Tuning a minibinder against an alphaproteobacterial acetyltransferase

The binder covers a varied surface of its target, an acetyltransferase from Alphaproteobacteria: a helix bearing both acidic and hydrophobic side chains, several neighbouring strands, and the loops around them. It is a 72-residue minibinder that meets this surface mainly through its second and third helices and its C-terminal tail.

Target sequence: MTDVTLRLARPEDDEALSALIDKAYARFRQDIPDLPDVSAGLADDIAINTVFVAVSNGEIAGGAVAMISDDRATLANLAVDPNHGGKGIGGALIEKVEDHVRQKGHTHLYLATHKDMPQNVSLYEHLGWVVTGQKGPKVTMKKVL

Starting binder sequence: MSEEFKETFSKMIAILEQRPEAEYEEYSEEERAEVEKYFKQAVEMAKNTEEEKEALEKAQLKYPGFFIRRYN

The predicted pose of the binder on its target:
Amino acid sequence: MTDVTLRLARPEDDEALSALIDKAYARFRQDIPDLPDVSAGLADDIAINTVFVAVSNGEIAGGAVAMISDDRATLANLAVDPNHGGKGIGGALIEKVEDHVRQKGHTHLYLATHKDMPQNVSLYEHLGWVVTGQKGPKVTMKKVL
Amino acid sequence: MSEEFKETFSKMIAILEQRPEAEYEEYSEEERAEVEKYFKQAVEMAKNTEEEKEALEKAQLKYPGFFIRRYN
Repeated sequence: MTDVTLRLARPEDDEALSALIDKAYARFRQDIPDLPDVSAGLADDIAINTVFVAVSNGEIAGGAVAMISDDRATLANLAVDPNHGGKGIGGALIEKVEDHVRQKGHTHLYLATHKDMPQNVSLYEHLGWVVTGQKGPKVTMKKVL
Repeated sequence: MSEEFKETFSKMIAILEQRPEAEYEEYSEEERAEVEKYFKQAVEMAKNTEEEKEALEKAQLKYPGFFIRRYN
């Protein structure tokens, strides 16, 4: 992954990253017809939350949104451009978020995924996350940092 | 915090506190629109101050059914 860099998002990244998120989740809309607007509010995330982007060959290739307070850190969104799949970008973004929140003193990181995305649950379990509960379609998970 | 931010933030919280454990879909369309309006206004006010950004981040994590409805 020689040409991929990770950085904080800038306000001008909103349009490209929003489009990337929509593209990454497009395949799930056939199976989950009421999937929410997954890119909505990204400009606000860039302004007040922690947003990392992965850049490859001058293009945004992925992104991750983290929400961090005194009490809790959550990986709120993760997306990789399907055209940049198989390059380890998702793992690199997750690791970047983990390192960042660990440096802020957190011992746990949280996320939510969907019960109808079972490959995502299996992926996160493989990466050391454990299921903590379920409310409706939402599967909550945590990882000890 | 500015008085304007406190007022806007309090209006948002007043709606969210009525159903603190609710999912986004359990709010009416009117409630969702008002919370989103106040949140957007508060974000615009908070862009330059860490204290106000921290208040907004904490609110998002306190009401995750409303703010964390995306799936990883």

All structures and effects on binding here are a computer model's presumably sensible estimates, not measurements. Each design makes one change to the reference, the best binder so far, which is initially the starting sequence. Changes always refer to binder residues.

Val43, on the binder's second helix, rests against target Asp44 and Ile48. What does p.Val43Ala do?

Result: The design underperforms badly in silico. It has no reliably predicted placement on the target, which suggests that alanine is too small to support the packing between these helices.

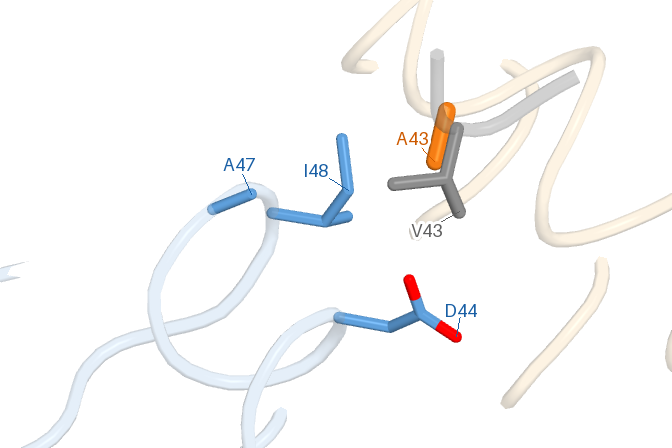
The p.Val43Ala change, with the old side chain gray, the new one orange, and target Asp44, Ala47 and Ile48 blue. Each close-up shows one of several predicted models, with close polar atoms joined by dashes; some don't hold up in repeat predictions, and the text doesn't count them.

Binder Gly65 lies in a loop and only grazes target Lys138. How does p.Gly65Lys fare?

Result: It is expected to reduce affinity sharply. The new lysine sits near target Lys135, and the backbone hydrogen bonds from binder Glu21 to target Lys135 and binder Ile68 to target Lys138 disappear. Charge repulsion is a likely cause, perhaps compounded by losing glycine's flexibility.

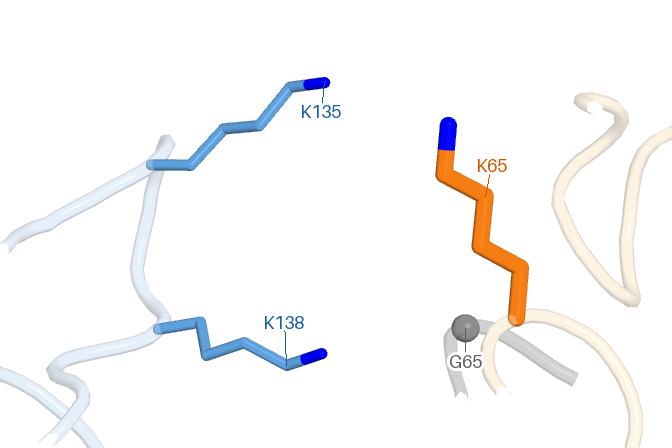
The p.Gly65Lys change beside target Lys135 and Lys138.

Glu23, in a binder loop, lies against target Lys135 and forms salt bridges with it and Lys138. What follows from p.Glu23Phe?

Result: The change is predicted to be very damaging. Phenylalanine touches both lysines without pairing with their charges, and binder Lys47 loses contact with target Ala47. A bulky nonpolar ring probably suits this charged spot poorly.

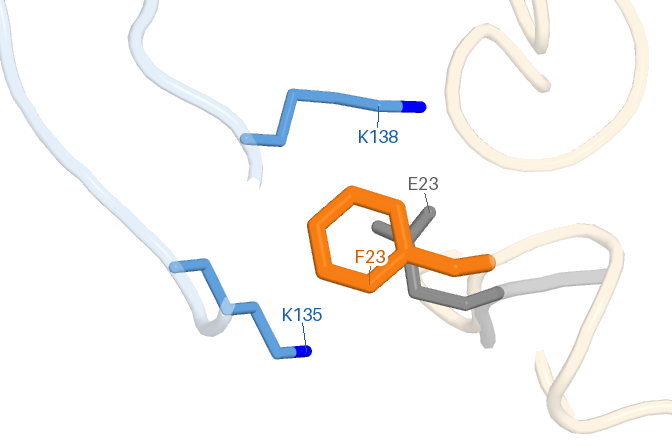
Target Lys135 and Lys138 around p.Glu23Phe.

On the binder's third helix, Glu57 leans on target Ile68. What happens with p.Glu57Phe?

Result: This design underperforms by a wide margin in silico. No dependable binding arrangement emerges, so contacts cannot explain the loss, though a rigid ring may be hard to accommodate here.

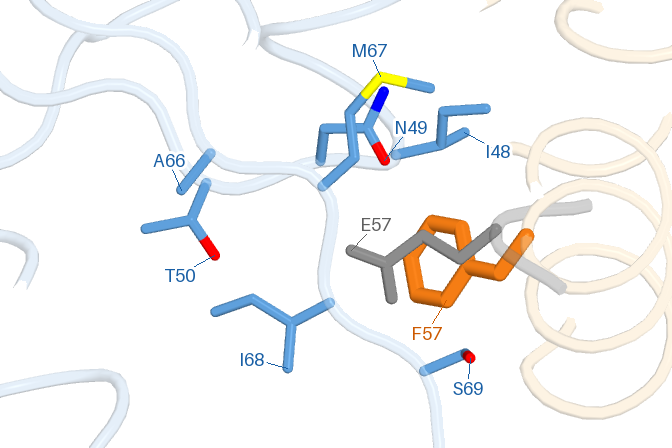
The p.Glu57Phe change among target Ile48, Asn49, Met67, Ile68 and Ser69.

What if binder Glu23, the partner of target Lys135 and Lys138, keeps its shape but loses its charge through p.Glu23Gln?

Result: Affinity is expected to be reduced. A hydrogen bond to target Lys138 replaces the salt bridges and the packing against Lys135. The amide may be a poor fit between the lysines, although this alone does not show that a charge is required.

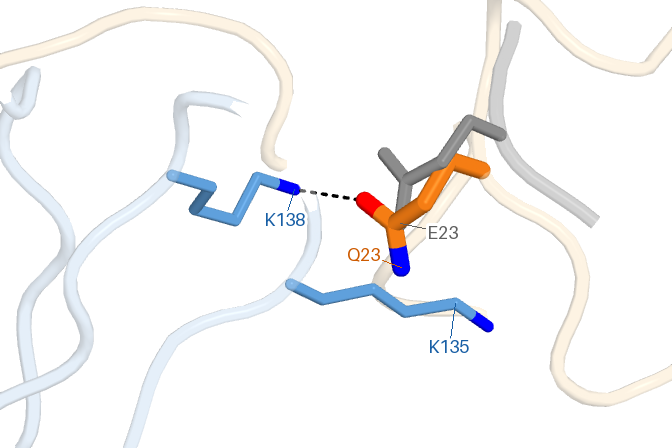
The p.Glu23Gln change with target Lys135 and Lys138.

The binder's last residue, Asn72, hydrogen-bonds to the backbone of target Leu75, Asn77, Leu78 and Ala112 and touches Asn77 and Tyr124, while its own backbone bonds to target Thr113 and Asn120. How does p.Asn72Trp compare?

Result: It is predicted to be tolerated, without gain, so asparagine stays. Tryptophan keeps the bonds to target Thr113 and Asn120, nestles against Tyr25, Leu78 and Tyr124, and hydrogen-bonds to Tyr124. The new packing plausibly offsets the lost bonds to the target backbone.

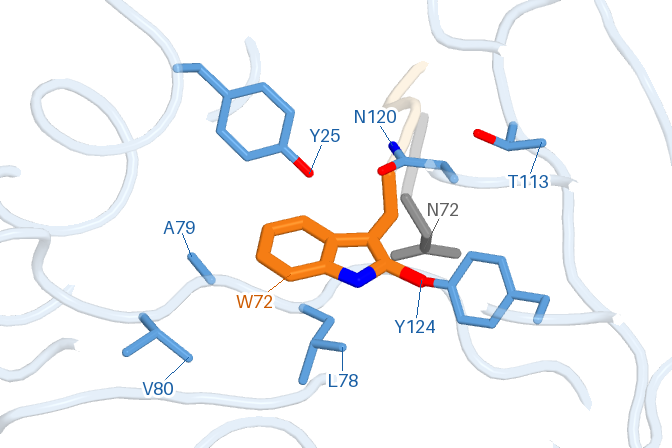
The p.Asn72Trp change amid target Tyr25, Leu78, Thr113, Asn120 and Tyr124.

Binder Glu21, a loop residue, bonds to target Lys135 through its own backbone. Does p.Glu21Ala matter?

Result: The design matches the reference in silico and is not kept. Alanine makes the same bond, so the side chain seems to contribute little.

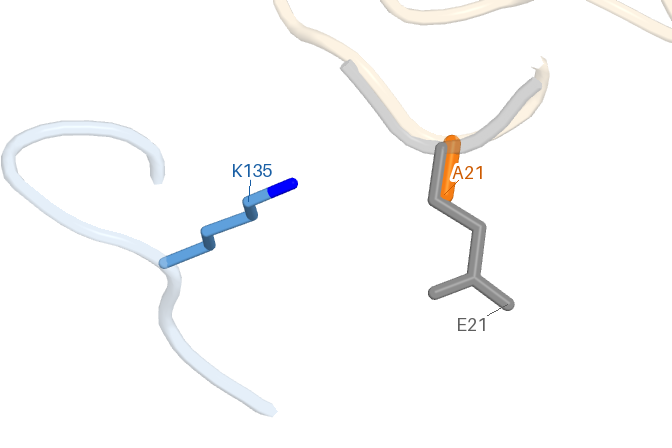
The p.Glu21Ala change next to target Lys135.

In the binder's tail, Ile68 contacts target Met67 and Thr74, and its backbone bonds to target Lys138. What is the effect of p.Ile68Val?

Result: The change is expected to enhance affinity, and this design becomes the reference. Valine retains the backbone bond but gives up the packing against both residues. The contacts do not readily explain the gain; perhaps a smaller side chain lets the tail settle more comfortably.

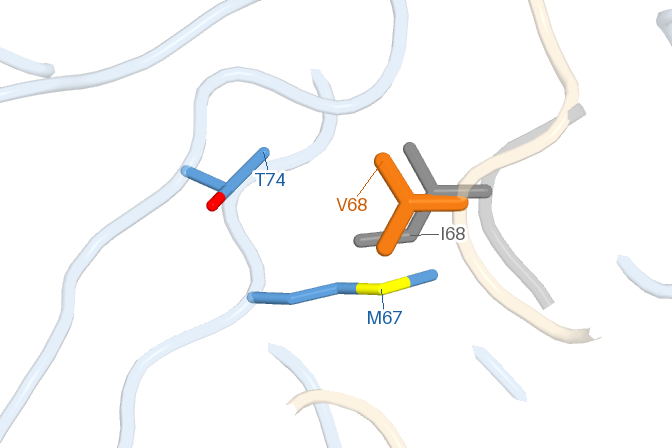
Target Met67 and Thr74 beside p.Ile68Val.

Lys40, on the binder's second helix, forms a salt bridge with target Asp44. What does p.Lys40Trp bring?

Result: It underperforms the new reference in silico. Tryptophan lies against target Asp44 with no polar bond, probably a poor exchange beside a carboxylate.

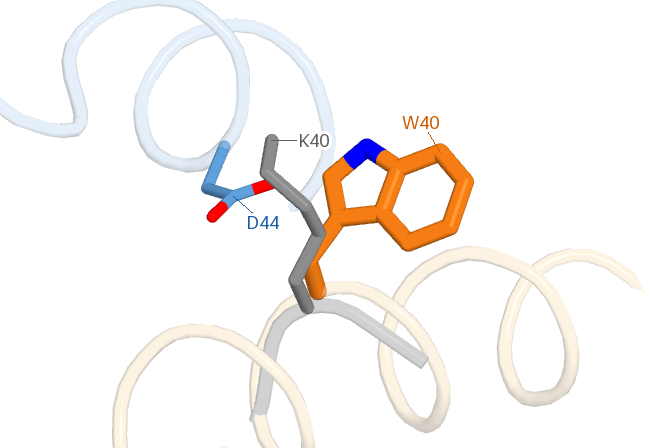
The p.Lys40Trp change and target Asp44.

In the current reference, binder Glu57 only brushes target Ile48, Ile68 and Ser69. How does p.Glu57Arg fare?

Result: Predicted to be advantageous, it joins Val68 in the reference. Arginine hydrogen-bonds to the backbone of target Ile48 and rests on target Ile68. Nearby, binder Lys53 gains a bond to the backbone of target Ala47, and binder Glu54 touches target Ser69 and bonds to the backbone of Asp70, although binder Leu61 leaves target Ile68. A long hydrogen-bond donor appears to seat the third helix better.

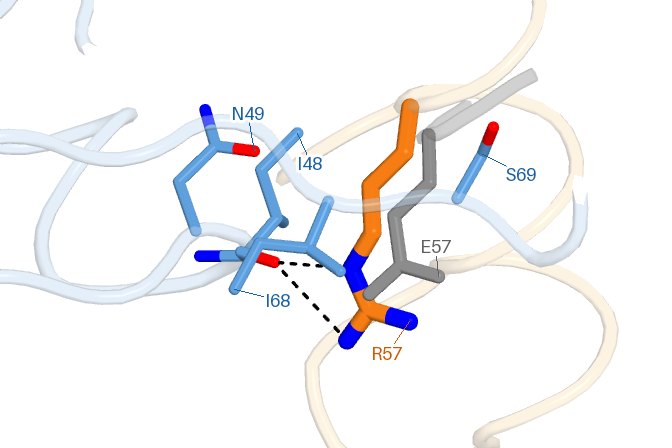
The p.Glu57Arg change with target Ile48, Asn49, Ile68 and Ser69.

Binder Glu23 still pairs with target Lys135 and Lys138. What happens when p.Glu23Ala trims it to a methyl group?

Result: The change is predicted to be tolerated, and the reference stands. Alanine makes no lasting target contact; binder Val68 picks up target Met67, while binder Arg57 loses target Ile68. The salt bridges thus look dispensable here. Phenylalanine and glutamine may suffer from what they introduce, or the updated reference may simply be more forgiving.

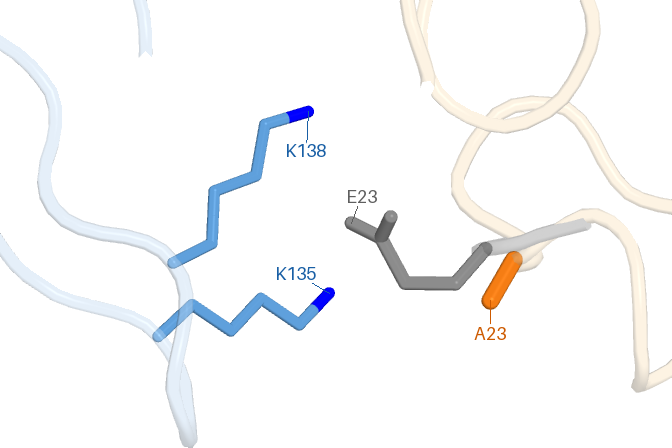
The p.Glu23Ala change near target Lys135 and Lys138.

Tyr71, in the binder's tail, fits against target Leu35, Pro36, Thr113, His114 and Lys138, and its backbone bonds to target Tyr25. What comes of removing its hydroxyl with p.Tyr71Phe?

Result: Predicted affinity is essentially unchanged, and tyrosine stays. Phenylalanine preserves all these contacts, though binder Val68 slips off target Ala76. The ring, more than the hydroxyl, seems to do the work.

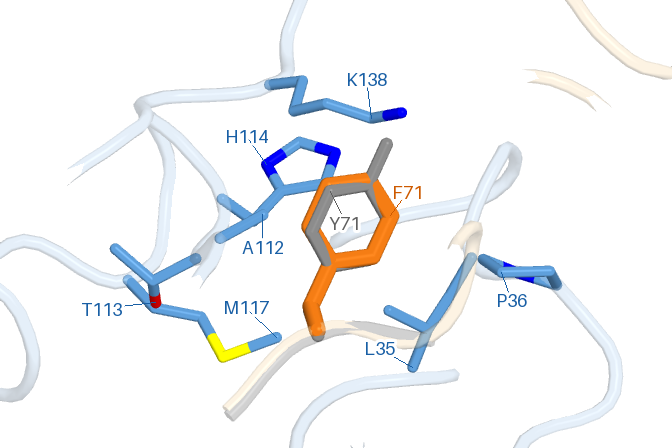
The p.Tyr71Phe change among target Leu35, Pro36, Thr113, His114 and Lys138.

Binder Val43 remains against target Asp44 and Ile48. How does enlarging it with p.Val43Phe turn out?

Result: The design underperforms in silico. The ring keeps both contacts and reaches target Ala47, but despite some new packing elsewhere, binder Phe39 loses target Ile48, binder Lys53 its bond to target Ala47, and binder Arg57 its contact with target Ile68. Taken with the alanine result, this suggests a space sized for valine.

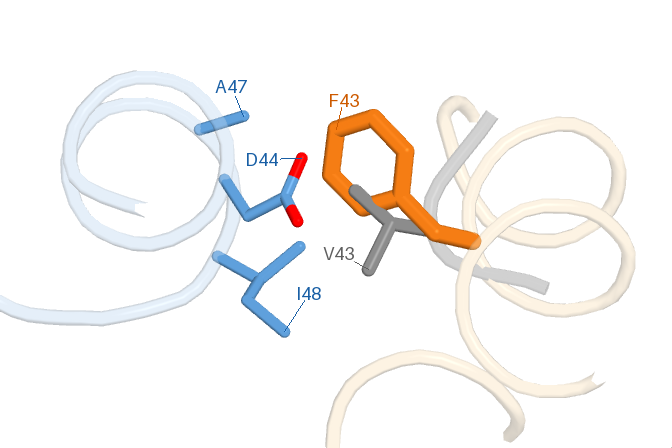
Target Asp44, Ala47 and Ile48 around p.Val43Phe.

Binder Glu21 still holds target Lys135 by a backbone hydrogen bond. What does reversing its charge with p.Glu21Arg do?

Result: It is predicted to be neutral and is not carried forward. The bond persists, though binder Val68 loses target Ala76. As with alanine, a contact made by the main chain appears indifferent to the side chain.

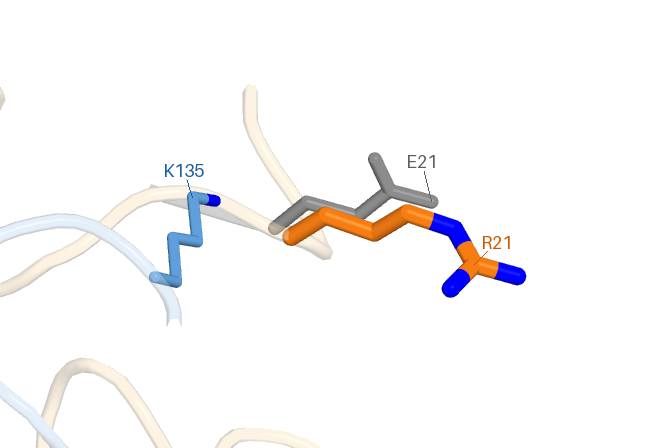
The p.Glu21Arg change beside target Lys135.

Binder Arg57 bonds to the backbone of target Ile48 and touches target Ile68. What follows from p.Arg57Met?

Result: The change is expected to reduce affinity. Methionine only skims the surface. Binder Leu61 regains target Ile68, but binder Lys53 and Arg70 lose their bonds to target Ala47 and Val38, respectively, and binder Glu54 leaves target Ser69. Length without a hydrogen-bond donor is apparently not enough.

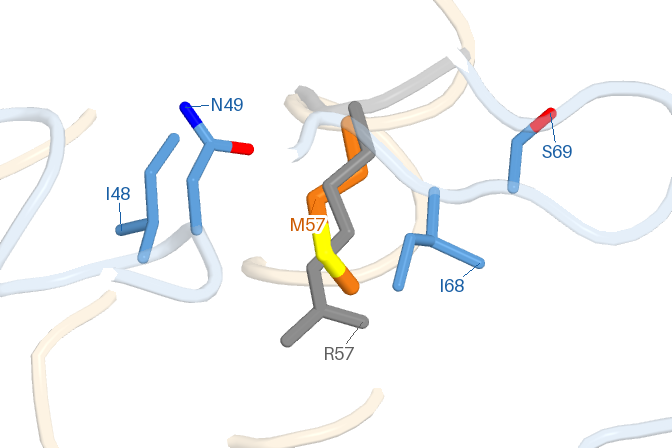
The p.Arg57Met change among target Ile48, Asn49, Ile68 and Ser69.

Binder Lys40 retains its salt bridge to target Asp44. How does p.Lys40His compare?

Result: The two designs are about level in silico, so lysine stays. Histidine touches target Asp44 and hydrogen-bonds to it. Binder Glu44 comes close to that same acid, while binder Lys53 loses its bond to target Ala47 and binder Arg57 its packing. Keeping a polar partner for the aspartate may explain why histidine is tolerated where tryptophan is not.

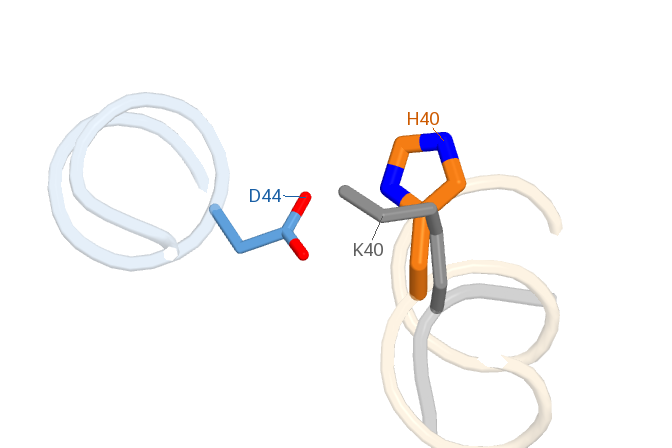
Target Asp44 alongside p.Lys40His.

Arg70, in the binder's tail, forms a salt bridge with target Asp45, bonds to the backbone of Val38 and Ala40, and lies against Val38 and Asn77. What does p.Arg70Gln do?

Result: It is predicted to be tolerated but does not displace the reference. Glutamine instead hydrogen-bonds to target Tyr25 and Asn77 and touches Val38, Ala76 and Asn77. Binder Val68 gains target Met67 but loses its bond to Lys138, and binder Asn72 loses its bond to target Asn77. One polar network seems to substitute for another.

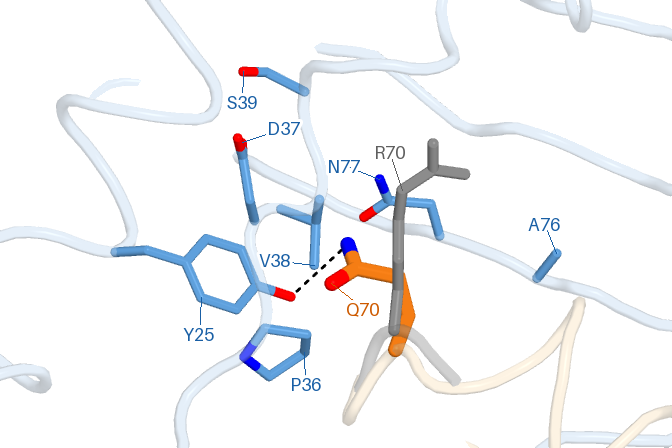
The p.Arg70Gln change with target Tyr25, Val38, Ala76 and Asn77.

The best design overall is p.Glu57Arg/p.Ile68Val, which greatly outperforms the starting binder in silico and has a confidently predicted interface.

Final binder sequence: MSEEFKETFSKMIAILEQRPEAEYEEYSEEERAEVEKYFKQAVEMAKNTEEEKEALRKAQLKYPGFFVRRYN

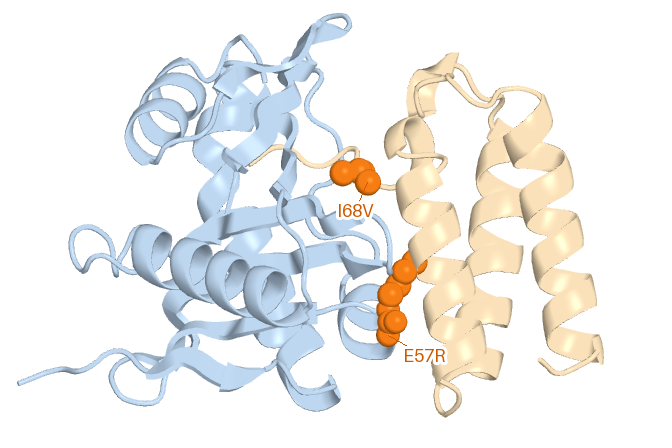
The whole final complex, with the target pale blue, the binder pale orange, and binder Arg57 and Val68 as orange spheres.

The predictions favor a binder that surrounds target Ile48 with well-fitted side chains. Binder Phe39, Val43, Lys53 and Leu56 supply that packing, and at position 43 valine is preferred to both alanine and phenylalanine. At binder position 57 they favor arginine, which can reach the target backbone, and at position 40 a polar partner for target Asp44, such as lysine or histidine.

In the binder's tail, they favor valine over isoleucine at 68 and accept either tyrosine or phenylalanine at 71. Arginine or glutamine serves at 70, and asparagine or tryptophan at 72, each through its own contacts. Binder position 21 appears to need only its backbone, and 23 accepts glutamate or, in the final background, alanine. The predictions argue against large aromatic side chains at binder positions 23, 40, 43 and 57, against methionine in place of Arg57, and against replacing binder Gly65 with a lysine close to the target's own lysines.